# Fitting a minibinder to a putative kinase inhibitor

How does a small protein cover exposed nonpolar side chains while accommodating the polar groups beside them? The target, a putative kinase inhibitor from Pseudomonadota, poses this problem at a site formed mostly by a helix and nearby loops.

Target sequence: MNKFLGFIALSLISLSVHAQEFRLTSPDVKSGVQLSPAEIFQGFGCEGGNRSPVLTWSGAPEGTKSFAVTVYDPDAPTGSGWWHWTLVNIPATVNTLEADAGNKSGSHLPPGAVQGRNDYGDAAFGGACPPEGDKPHRYYFKVWALKTDSLPIDANASGALVGFMLNANKLATAEMVPVYSR

Starting binder, 92 residues: MISEEEFEEAMEDFEEIGYELIEALREGDLKDQVKAYEELWDEFEYIKENIYGFVDEEAAEKFVDFGNDLPSYEDVEEFEEGFEDFREEMGR

This is the structural model for those sequences.
Amino acid sequence: MNKFLGFIALSLISLSVHAQEFRLTSPDVKSGVQLSPAEIFQGFGCEGGNRSPVLTWSGAPEGTKSFAVTVYDPDAPTGSGWWHWTLVNIPATVNTLEADAGNKSGSHLPPGAVQGRNDYGDAAFGGACPPEGDKPHRYYFKVWALKTDSLPIDANASGALVGFMLNANKLATAEMVPVYSR
Amino acid sequence: MISEEEFEEAMEDFEEIGYELIEALREGDLKDQVKAYEELWDEFEYIKENIYGFVDEEAAEKFVDFGNDLPSYEDVEEFEEGFEDFREEMGR
């Protein structure tokens, strides 16, 4: 009579980590929807509010060290689009921007955040103002999760430079694509 | 209108700066990336304004497409591939 005690099988409970999708939302802006007067430029024949919308994001990947936000119109008839806003060095602890965060004074910016120069020439948000009669332009509102805690750019940085640095250092992006025509 | 020698020097400068950017991307040196990108972009704009006078249209379009895509390259391998593609098309 051989009694061998059976080995106790240790159950390894695998923790399934459900990676949340990196998402961008807003009460003010939705993909495929016409921008409101609040997000329209003041100038060049436009008479909007020139206010950046509330932006909220969630589900950033592990290793995110900072965030950036951009607004880009690829449909502008310039050969290289139109950068409406670049905002970098948003702390990894921040997941929302207030309305009018993109103002010239920086009064609503997260600590340490830096605005680059938009294609109107301001270190700020500049609202939509497409040529009258154009087909609706697409406005890419993007949030970028970055593997670096800061980018060495300042208020004179072009949208193209900021775009390059973001693409070279991103972990993930999320976007909303409202439209506008007049 | 620039001379053929001025155009050739501009192309050589662009190539040198492009290799500097590749090195900065590989090393992860953010300040060198910014500097090299700004210099490369300035040289791209100068060449773009002149290139159709010095090379055939197909070669010129390859170069212009490479430069217009600079903000969008996602890694050093993609940048290097585009960089070598225009050079090959131009016989460089």

The target's helix presents nonpolar A160, L161, F164 and M165, with polar N167, N169 and K170 close by. The binder meets this surface with its first two helices and a loop. All structures and outcomes here are computed, and none of the binders has been made or measured. Each trial changes one binder residue in the current lead, the best design so far.

## Trial 1: V34→I

With V34→I, predicted binding weakens sharply. In the binder's second helix, V34 rests against target L161 and M165, whereas the variant has no reliably modelled placement. Isoleucine adds just one carbon, which suggests that space here is tight. Valine stays.

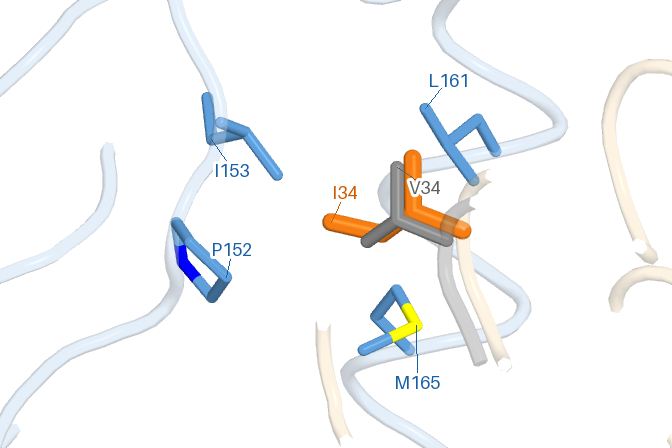
V34→I near target P152, I153, L161 and M165, with the old side chain gray, the new one orange and target residues blue. These views use one predicted model apiece and draw its polar contacts as dashes; some don't hold up in repeat predictions, and the text doesn't count them.

## Trial 2: Y73→F

The Y73→F variant is predicted to bind more tightly than the current lead. This loop residue only grazes target N167, with or without its hydroxyl, so the contacts do not explain the gain. The change is carried forward.

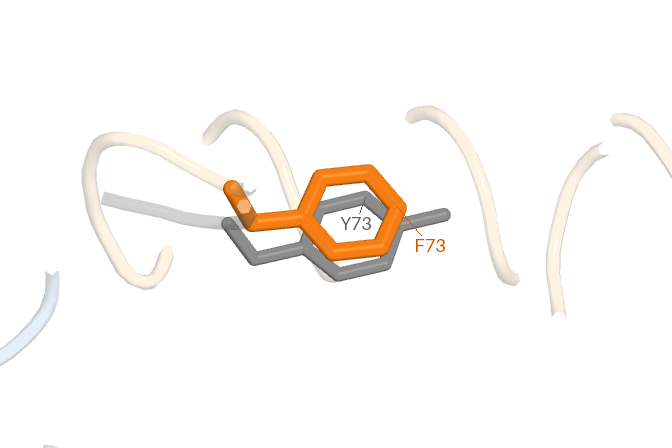
Y73→F, with no target residue near enough to draw.

## Trial 3: Y37→K

With Y37→K, the binder is expected to hold the target far less firmly. Y37, in the second helix, lies against target A160, L161 and F164; with lysine, no dependable complex emerges. Trading a broad ring for a charge on this nonpolar patch is probably costly. The change is dropped.

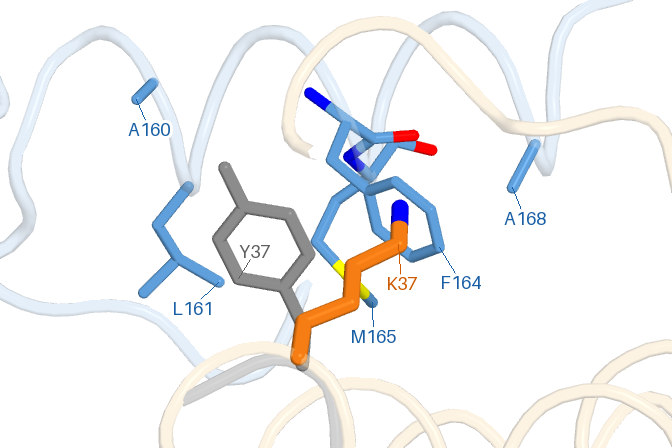
Y37→K laid onto the earlier design's pose, with target A160, L161, F164, M165 and A168.

## Trial 4: S72→M

With S72→M, computed binding holds steady. The loop serine scarcely reaches target N167, while the longer methionine meets the target's Y72. An added contact need not pay off, perhaps because it restrains a flexible side chain. Serine remains.

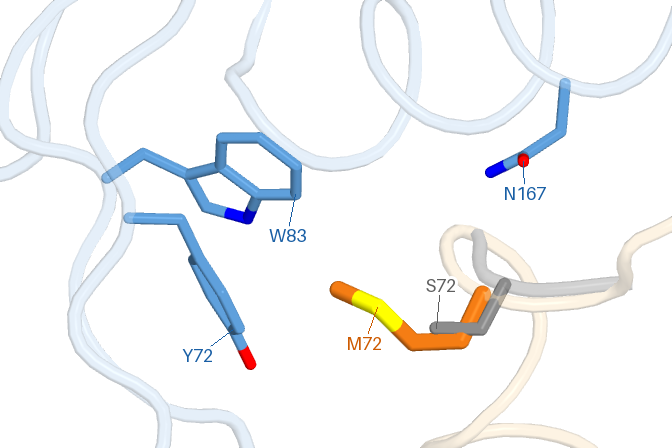
S72→M beside target Y72, W83 and N167.

## Trial 5: E74→D

The modelled E74→D complex is about as tight as that of the current lead. Both acids form a salt bridge from the binder's loop to target K170, so the pairing appears to tolerate a shorter side chain. Glutamate is retained.

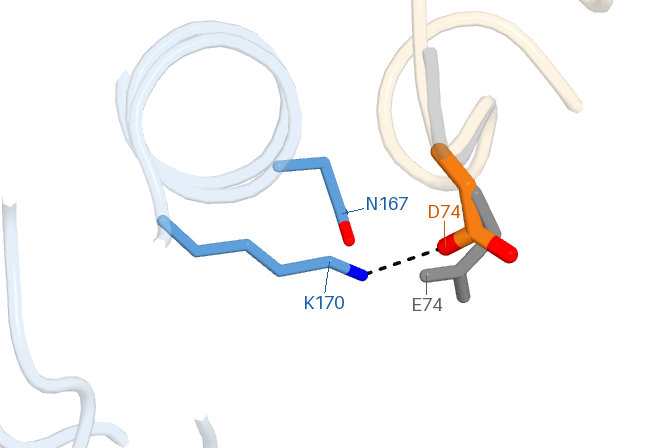
E74→D beside target N167 and K170.

## Trial 6: K31→V

With K31→V, the binder is predicted to hold the target less firmly. Either residue, on the second helix, touches target P152, leaving the loss unexplained by contacts alone. Valine's lower preference for helices may contribute. Lysine stays.

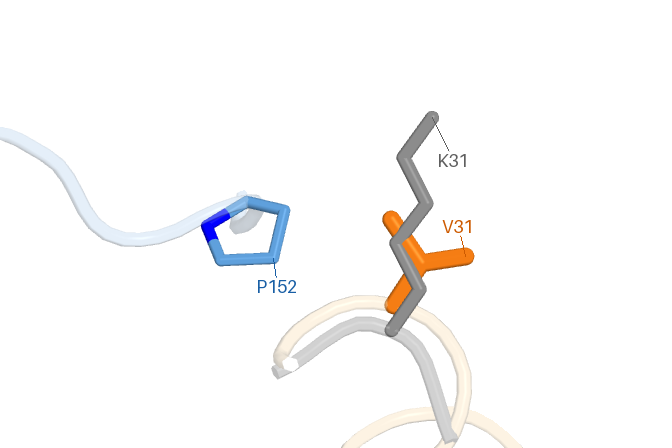
K31→V next to target P152.

## Trial 7: F73→W

With F73→W, modelled binding weakens greatly. F73 only brushes target N167, yet the tryptophan variant cannot be placed with confidence. The larger double ring may not fit this loop's surroundings. The current lead keeps phenylalanine.

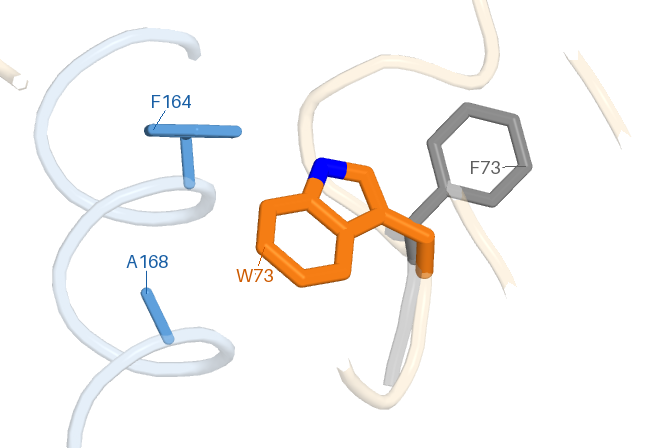
F73→W with target F164 and A168.

## Trial 8: Q33→N

The Q33→N variant is computed to bind far less tightly than the current lead. From the second helix, Q33 leans on target M165 and hydrogen-bonds to target N169; with asparagine, the binding arrangement becomes uncertain. The amide survives, but a chain one carbon shorter may leave it out of reach. Glutamine remains.

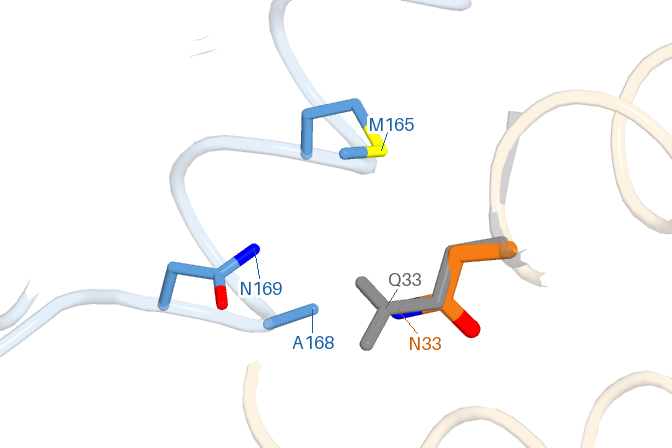
Q33→N laid onto the earlier design's pose, with target M165, A168 and N169.

## Trial 9: E74→F

With E74→F, the binder's predicted hold is much looser. Phenylalanine cannot replace the salt bridge to target K170, and no reliable placement results. Since aspartate is tolerated, negative charge seems to be what matters here. Glutamate stays.

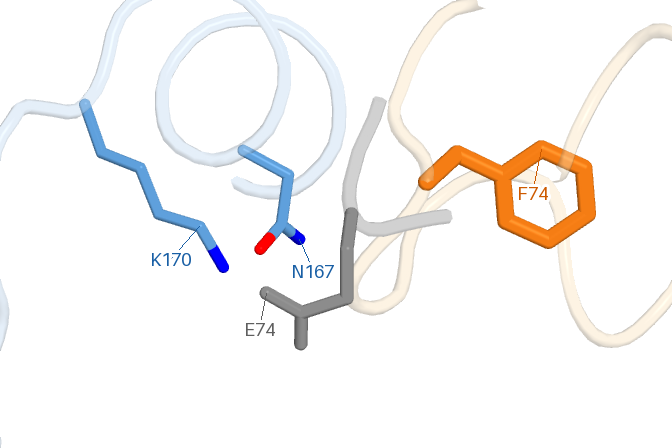
E74→F beside target N167 and K170.

## Trial 10: Y37→F

With Y37→F, predicted binding improves greatly. Both rings cover target A160, L161 and F164. Elsewhere, binder N68 gains a hydrogen bond to the backbone of target G79, and binder E74 settles against target K170. Removing the hydroxyl plausibly spares the cost of burying a polar group while preserving the ring that lysine lacks. This variant becomes the current lead.

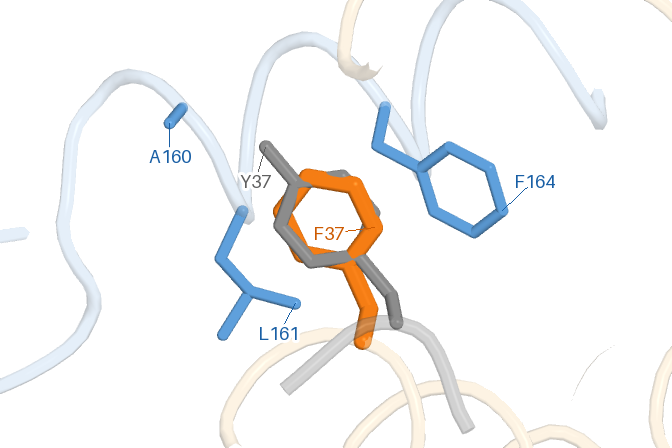
Y37→F among target A160, L161 and F164.

## Trial 11: V34→F

The modelled V34→F complex is far weaker than that of the current lead. V34 now contacts target P152, L161 and M165, and phenylalanine adds target I153. However, binder L30 and K31 lose target P152, and binder E38 loses target L161. The ring seems to prop the helix away, consistent with isoleucine also being too large. Valine is kept.

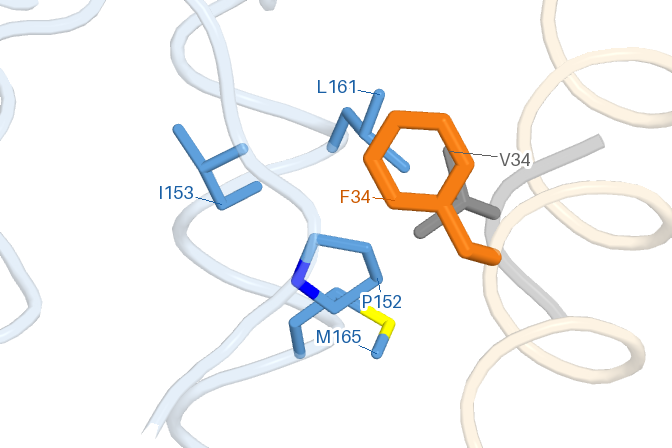
V34→F among target P152, I153, L161 and M165.

## Trial 12: L25→V

With L25→V, the binder is expected to hold the target more firmly. In the first helix, leucine contacts target F164, while valine meets both F164 and A168. Binder Q33 regains a hydrogen bond to target N169, and binder N68 nestles against target G79. Binder E74 exchanges its packing against target K170 for a backbone hydrogen bond. The smaller side chain may let the surfaces seat better. The change is carried forward.

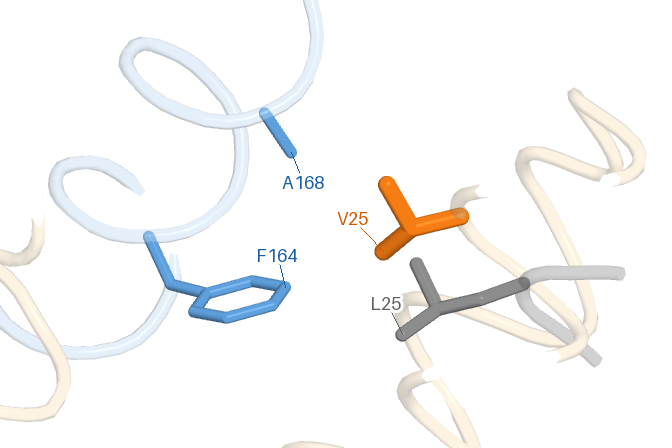
L25→V beside target F164 and A168.

## Trial 13: E38→N

With E38→N, computed binding is essentially unchanged. Glutamate, in the second helix, lies against target L161, which asparagine hardly reaches. That contact apparently contributes little. Glutamate remains.

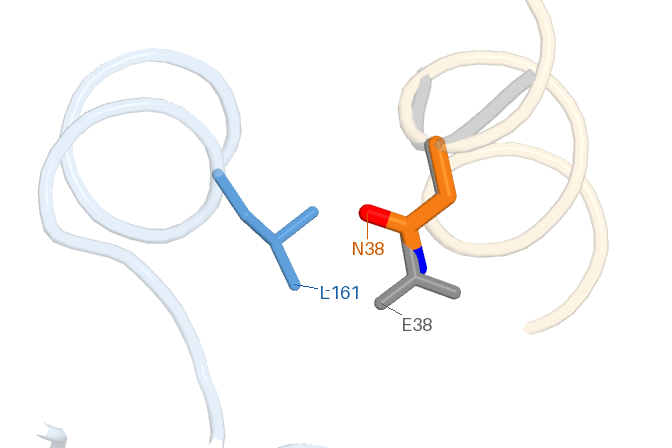
E38→N next to target L161.

## Trial 14: F37→E

The F37→E variant is predicted to bind far less tightly than the current lead. The ring covering target A160, L161 and F164 is gone, and the binder has no trustworthy placement. Together with the lysine result, this suggests that the patch disfavors either charge. Phenylalanine stays.

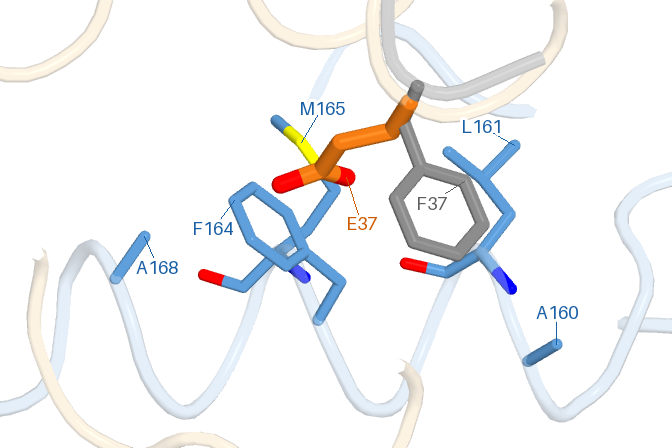
F37→E laid onto the earlier design's pose, with target A160, L161, F164, M165 and A168.

## Trial 15: E77→D

With E77→D, the modelled binder holds the target about as firmly. Neither acid makes a lasting target contact from this position in the fourth helix, which fits the neutral result. The change is not adopted.

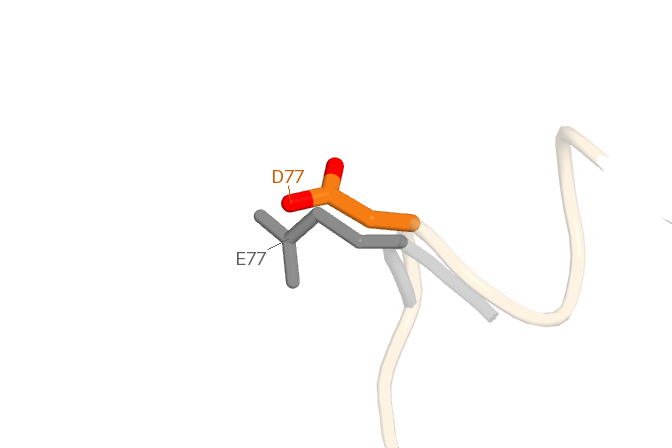
E77→D, with no target residue near enough to draw.

## The resulting design

The best design combines Y73→F, Y37→F and L25→V, and is predicted to bind far better than the start, with a confidently modelled interface.

Final sequence: MISEEEFEEAMEDFEEIGYELIEAVREGDLKDQVKAFEELWDEFEYIKENIYGFVDEEAAEKFVDFGNDLPSFEDVEEFEEGFEDFREEMGR

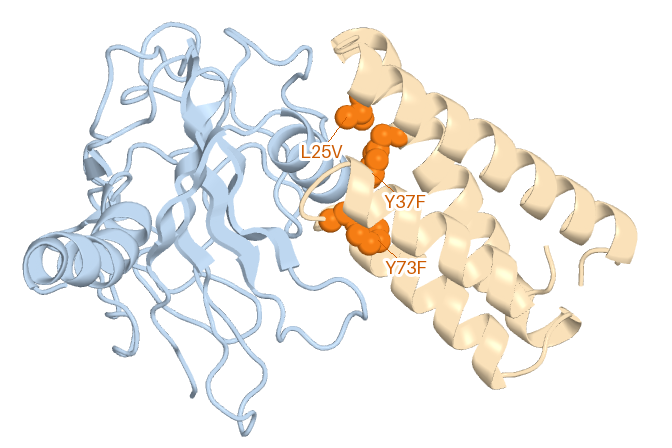
The whole final complex, with the target pale blue, the binder pale orange and the changed side chains as orange spheres.

## What this target wants

The predictions favor a closely fitted nonpolar center. On the binder, that means phenylalanine at 37 over target A160, L161 and F164, and compact valines at 34 and 25. Binder L21, L30, W41 and P71 extend the contact surface, though no trial tests them.

Around this center, they favor glutamine at binder position 33 reaching target N169, and an acid at 74 pairing with target K170. Lysine is preferred to valine at binder position 31, and phenylalanine to tyrosine or tryptophan at 73, for less evident reasons. In the binder, the predictions argue against charge at 37, extra bulk at 34, a shorter amide at 33 and a nonpolar ring at 74.